Side-chain changes in a minibinder against Immunity protein 8

The target was Immunity protein 8 from Burkholderiaceae.

Target sequence, which may be one domain of the protein: MKIIEQYESFHDWYLLGIAADVDKQVVELHLMFDNKKDRVRLSFGGATRCWANDFLIQNIMYSIKVLTDFNSDEYRKGLALLDKSYSWGKGKPLKNIAFVQATLGAELLIEFDSLEVEPEPSV

Starting minibinder sequence: MSERERDKEALERFLLERGFIREENLLGRPYYVGPELVVRVGDKYAVFQRTANGRYVKIKIPNATDSKELREAARELGVSSSTNLALSASN

Modelled complex:
Amino acid sequence: MKIIEQYESFHDWYLLGIAADVDKQVVELHLMFDNKKDRVRLSFGGATRCWANDFLIQNIMYSIKVLTDFNSDEYRKGLALLDKSYSWGKGKPLKNIAFVQATLGAELLIEFDSLEVEPEPSV
Amino acid sequence: MSERERDKEALERFLLERGFIREENLLGRPYYVGPELVVRVGDKYAVFQRTANGRYVKIKIPNATDSKELREAARELGVSSSTNLALSASN
């Protein structure tokens, strides 16, 4: 997605937190830039499966990739991990997958329909 | 190949030459395992993490093979001098 490219895939950003909003069917990621001042909230709408692993006290993001080509090898690998982790979700209509890789700490796969990126005030 | 990519490859080669073992996590991100440290290569920074307690220091990748920088990181992390990443076989 173009908005992810504008943030250079969030390389070296801190992942401060993940929140789920069951009423809105949204998964939120709270990110902070390396200057420890600029914050961004990612809102993944229509979220159905969210796999998260290796959370630490500090999490340093390597990249976020939004996989929209359902025929790509990367998408198939992400889908396979989601299907293995959440077998009840197999065979459902395909959705985008956010592939969140880390330099340190938490990594995520988020199955979703839409993404909003908004600046967020500190604190 | 960009300068940033060349610097990342140089750091990775440096680690392998010093006996670090390359491993991958579940999503395919590499990390380099030594006796006292795990080194994780980000985009602009490498993270040198002490395995015993999880403390880490960040070093800009172009500087992460510099003996002075590594000696300072080793001191900050409390790793043994015999495991010092700045030790080189060059004479």

All structures and outcomes described here were computed, and none was measured.

The first trial made the change R29L in the binder's second strand, where the arginine lay against the target's Y62 and Q101. Predicted binding was reduced relative to the starting design, which remained the running best. The variant could not be placed reliably on the target, so its contacts were unknown. Leucine is shorter than arginine and has no polar tip, and it may have been a poorer match for an aromatic ring beside an amide.

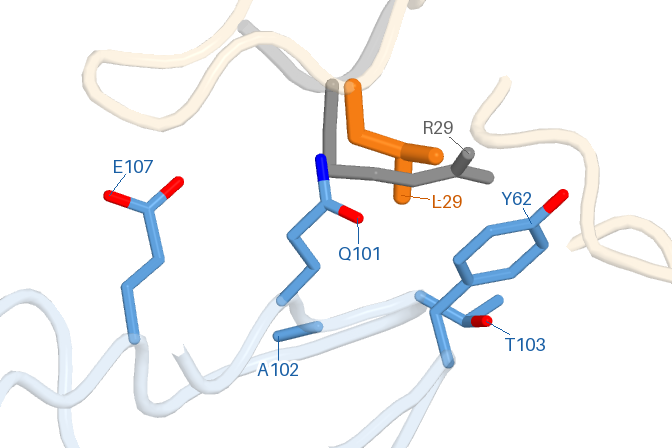
R29L near target residues Y62 and Q101, with the old side chain in gray, the new one in orange and the target's residues in blue. Throughout, dashed lines are the polar contacts of just the one model drawn; the description keeps to bonds found in a majority of the models.

The second trial, R55E, reversed a charge in the binder's fifth strand, at an arginine that had no consistent contact with the target. The result was a large predicted loss, and the change was dropped. No dependable model of the complex emerged, and direct contacts did not explain the effect. The charge may have mattered at longer range or within the binder's own fold.

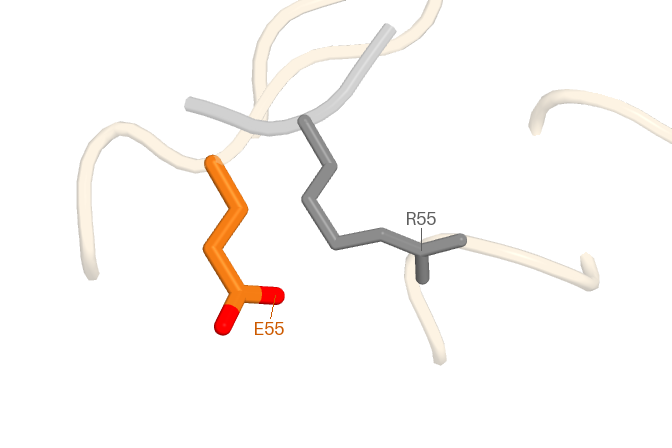
R55E on the binder, with no target residue close enough to be drawn.

Further along that strand, K58G replaced a lysine that formed a salt bridge with the target's D34. The modelled interaction got much weaker, leaving the starting design as the running best. The variant's position on the target was uncertain. Glycine has no side chain to pair with an aspartate, and its flexibility tends to destabilize strands, so either effect could have contributed.

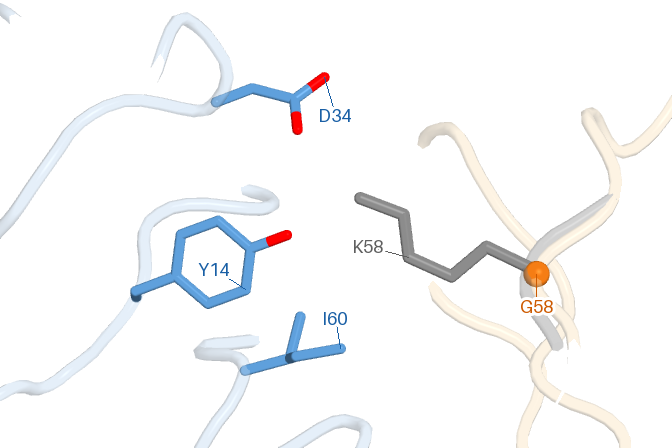
K58G, with the variant laid onto the earlier design's pose beside target residues Y14, D34 and I60.

The fourth trial was K44R, in a binder loop where the lysine only grazed the target's D12. It brought a large predicted gain and became the running best. The arginine formed salt bridges with the target's E8 and D12. Elsewhere, binder L26 gained contact with target N53, and binder D43 gained a backbone hydrogen bond to target H11. Since lysine and arginine carry the same charge, the likely advantage was geometry: arginine's broad, flat tip reaches farther and can engage neighboring acidic groups together.

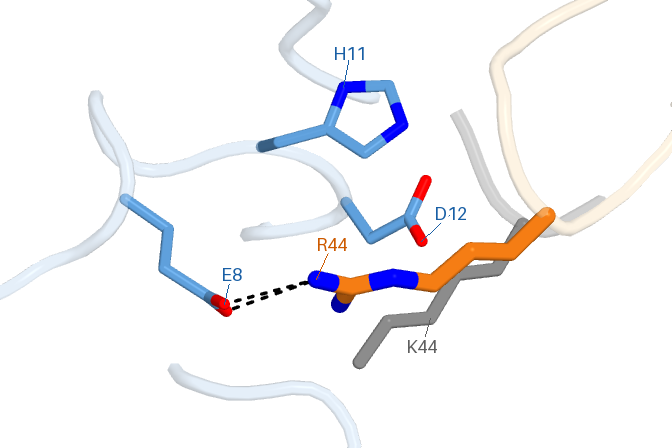
K44R with target residues E8, H11 and D12.

With R44 in place, Y56T altered the binder's fifth strand. The tyrosine had hydrogen bonded to the target's Q58 and rested against Q58, I60 and L104. Predicted binding improved, and this change was carried forward too. Threonine kept the hydrogen bond to Q58 but gave up the ring's packing, so the contacts alone did not account for the gain. Threonine generally suits strands, and a smaller side chain may also have let the surfaces fit more easily.

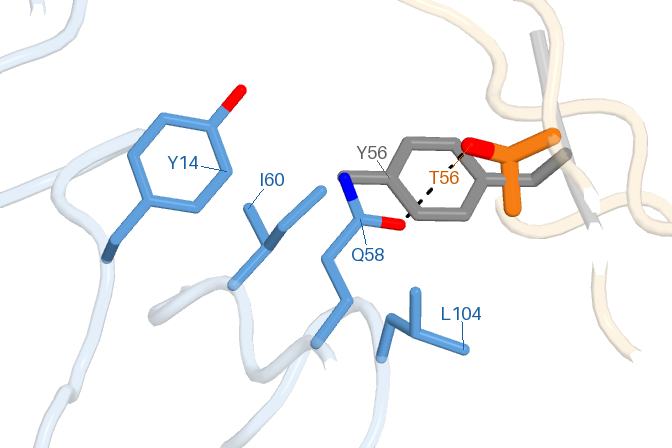
Y56T with target residues Y14, Q58, I60 and L104.

The sixth trial, L26A, shortened a binder loop residue whose side chain touched the target's W51 and N53 and which made backbone hydrogen bonds to the target's K77 and E107. Predicted binding was essentially unchanged, and the running best kept its leucine. Alanine lost the contact with N53 but still met W51 and preserved the backbone bonds. This suggested that the main chain mattered more here than the bulk of the side chain.

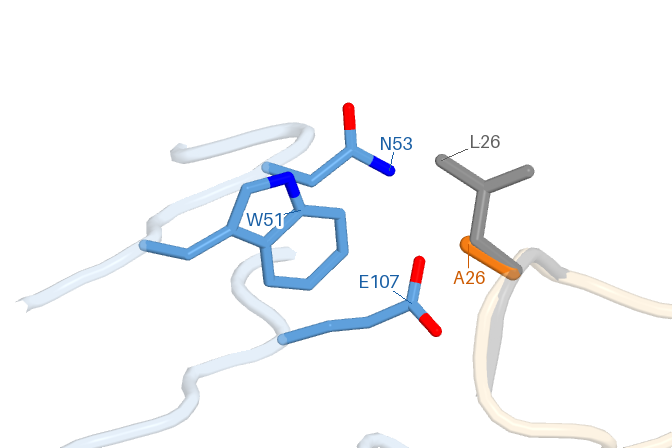
L26A with target residues W51, N53 and E107.

Next, R44N replaced the binder's loop arginine, which in the running best at that point formed a salt bridge with the target's D12. The change was predicted to diminish binding sharply, so arginine stayed. Asparagine made a hydrogen bond to D12 in place of the salt bridge, and binder L26 lost its contact with target N53. A short, neutral amide was probably a poor partner for this acidic patch. Together with the earlier lysine, it pointed to a need for both positive charge and arginine's shape.

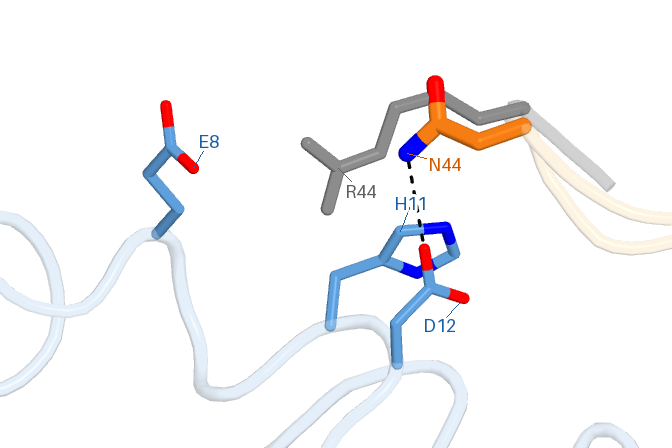
R44N with target residues E8, H11 and D12.

In the binder's first strand, N25D changed an asparagine that hydrogen bonded to the backbone of the target's A102 and sat against the target's E107. A large predicted loss followed, and the change was set aside. There was no reliable bound structure to inspect. Aspartate is nearly the same size as asparagine, but its charged side chain cannot donate a hydrogen bond, and it would probably have been repelled by E107.

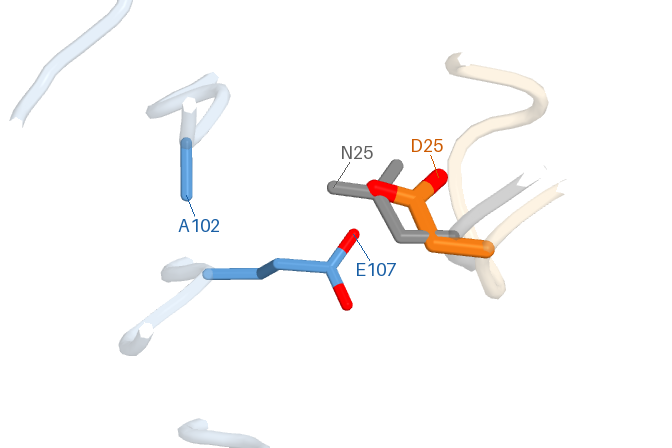
N25D, with the variant laid onto the earlier design's pose beside target residues A102 and E107.

The ninth trial, K58E, returned to the binder lysine paired with the target's D34. Predicted binding was greatly reduced, and the lysine was retained. How this variant would sit on the target remained unresolved, though a glutamate facing D34 would be expected to turn attraction into repulsion. Both glycine and glutamate had removed the positive charge, making that loss the simplest shared explanation.

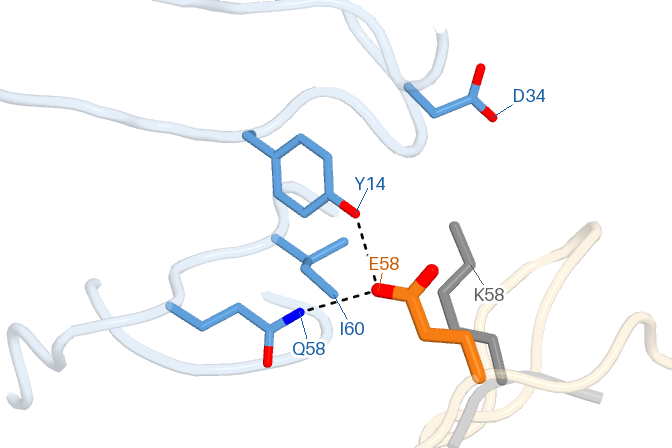
K58E with target residues Y14, D34, Q58 and I60.

D43Y changed the binder loop residue just before R44. The aspartate had touched the target's H11 and Y62, with a backbone hydrogen bond to H11 and a hydrogen bond to Y62. The modelled interaction got stronger, and Y43 joined R44 and T56 in the running best. Tyrosine lay against H11 and Y62 without those hydrogen bonds. Meanwhile, binder R44 gained a backbone hydrogen bond to target D12, and both R44 and binder Y45 settled against that aspartate. An aromatic ring plausibly suited the target's histidine and tyrosine, although closer neighboring contacts or the removal of a negative charge near D12 could also have helped.

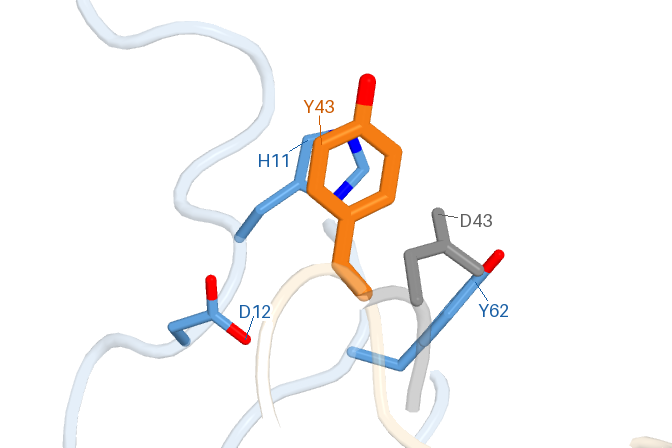
D43Y with target residues H11, D12 and Y62.

The eleventh trial, Y43R, exchanged that new ring, which lay against the target's H11 and Y62, for a flexible, positive side chain. This produced a predicted loss, so tyrosine was kept. Arginine still touched H11 and made a backbone hydrogen bond to target D12, but it no longer contacted Y62. The position seemed to benefit more from a ring against Y62 than from extra positive charge near the acidic patch.

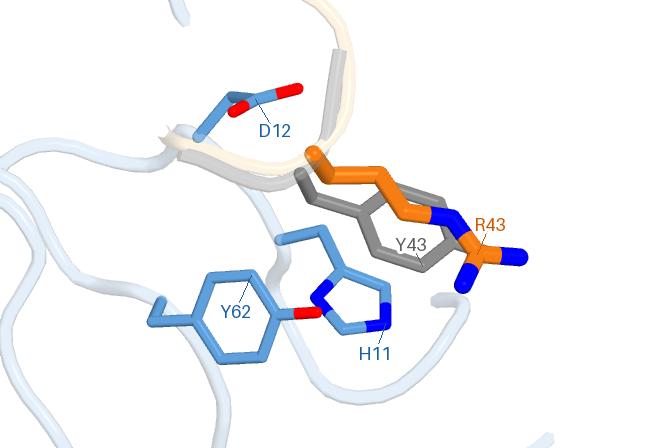
Y43R with target residues H11, D12 and Y62.

In the binder's second strand, Y31R replaced a tyrosine that made no lasting contact with the target. The modelled interaction was about as strong as before, and the running best did not change. Arginine did not engage the target either, which probably explained the tolerance.

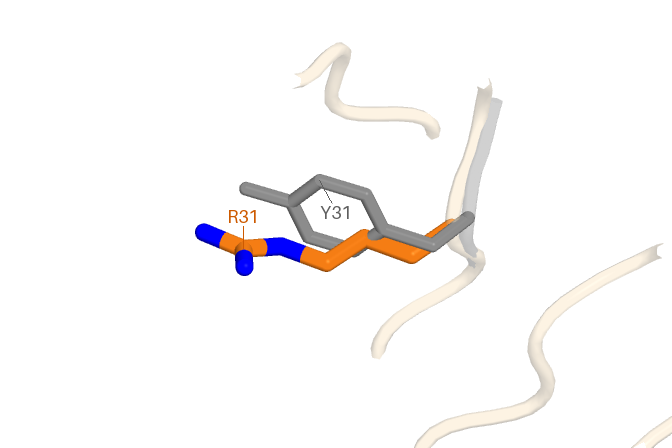
Y31R on the binder, with no target residue near enough to be shown.

The thirteenth trial made R40Q in the binder's third strand, where arginine rested against the target's T103 and L104. Predicted binding was reduced, and the change was not kept. Glutamine touched the same residues, so the contacts gave no clear reason. Arginine's longer chain may have covered this patch more fully, or its charge may have contributed.

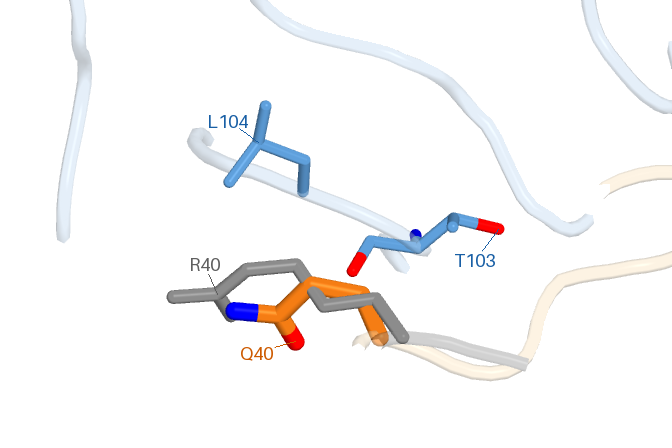
R40Q with target residues T103 and L104.

R29W revisited the binder arginine lying against the target's Y62 and Q101. The predicted loss was large, and arginine again stayed. Tryptophan preserved those local contacts, but binder N25 lost its hydrogen bond to target A102 and its contact with target E107, while binder L26 came away from target W51. The rigid, bulky ring probably shifted the adjoining loop. As leucine had also fared worse here, the site appeared to prefer a long, flexible side chain with a polar end over a hydrophobic one.

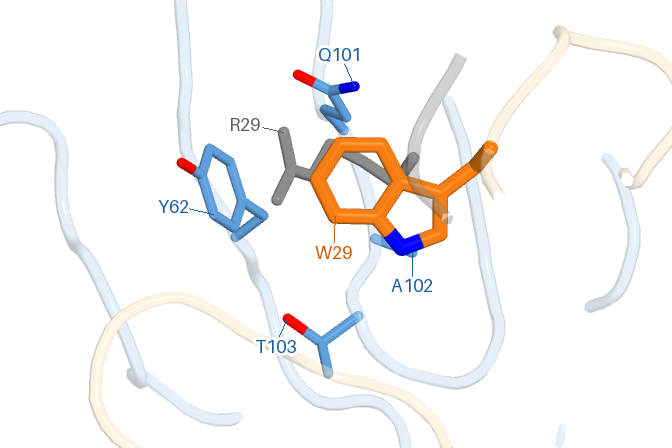
R29W with target residues Y62, Q101, A102 and T103.

L26Q put a polar side chain in place of the binder leucine that touched the target's W51 and N53 and made backbone hydrogen bonds to its K77 and E107. There was no appreciable predicted gain or loss, and leucine remained in the running best. Like alanine, glutamine kept the W51 contact and the backbone bonds while losing N53. That agreement supported the idea that this position worked mainly through its backbone.

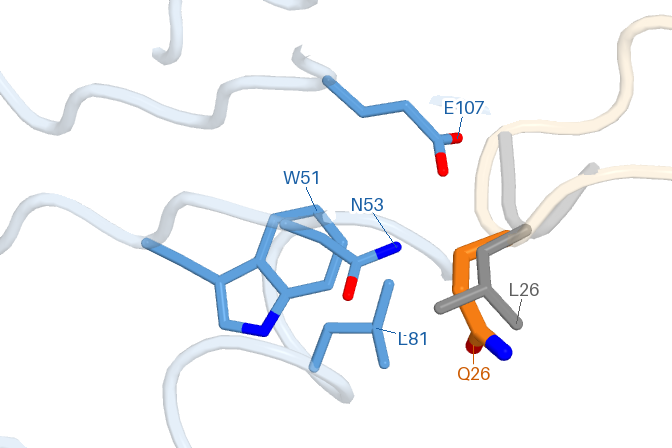
L26Q with target residues W51, N53, L81 and E107.

The sixteenth trial, L27V, moved one residue along the binder loop. This leucine nestled among the target's W51, F99, E107 and L109 and made backbone hydrogen bonds to the target's Q101 and E107. The change was predicted to diminish binding greatly and was dropped. Valine touched only W51 and E107, and the backbone bonds were gone. Binder N25 also lost its hold on target A102 and E107, and binder L26 lost target W51. Shorter and branched closer to the backbone, valine probably could not reach into the hydrophobic patch and anchor the loop.

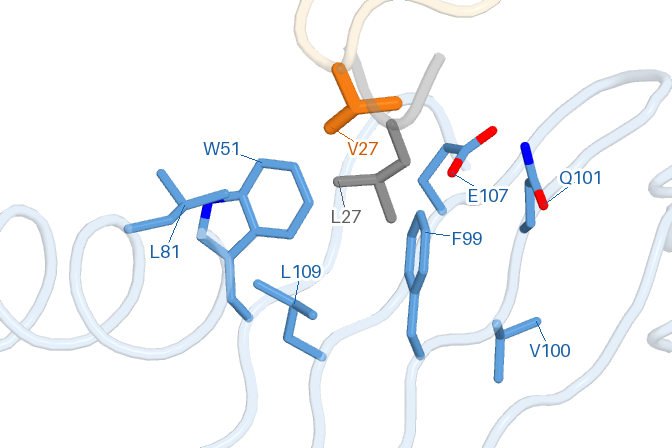
L27V with target residues including W51, F99, Q101, E107 and L109.

The best design overall carried K44R, Y56T and D43Y. It showed a large predicted gain over the starting design, and its interface was modelled with confidence.

Final sequence: MSERERDKEALERFLLERGFIREENLLGRPYYVGPELVVRVGYRYAVFQRTANGRTVKIKIPNATDSKELREAARELGVSSSTNLALSASN

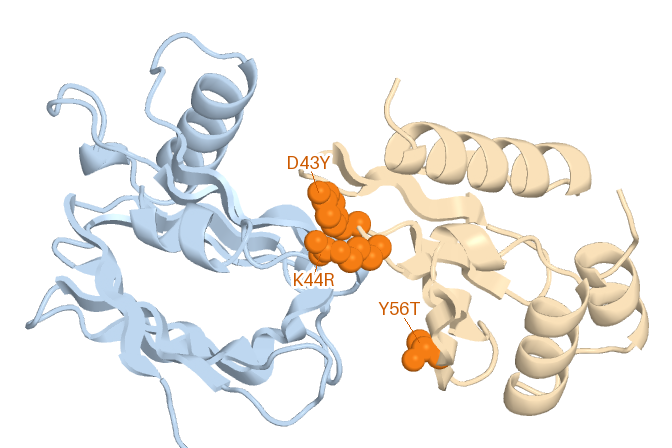
The whole final complex, with the target in pale blue, the binder in pale orange and the side chains that differ from the start as orange spheres.

Around the target's W51, F99 and L109, the predictions favored leucine at binder position 27, with asparagine at 25 to bond to the backbone of target A102. They favored arginine at binder position 29 against the target's Y62 and Q101, and at 40 against its T103 and L104. Near the target's N-terminus, they preferred an aromatic ring at binder position 43 for H11 and Y62, followed by arginine at 44 for the acidic E8 and D12. A small hydrogen-bonding threonine at binder position 56 suited target Q58. Lysine was preferred at binder position 58, where it paired with target D34 in earlier designs and hydrogen bonded to target Y14 in the final one.

Binder positions 26 and 31 tolerated the substitutions tried. The predictions argued against acidic residues at binder positions 25, 55 and 58, hydrophobic replacements at 29, and shorter side chains at 27, 40, 44 and 58.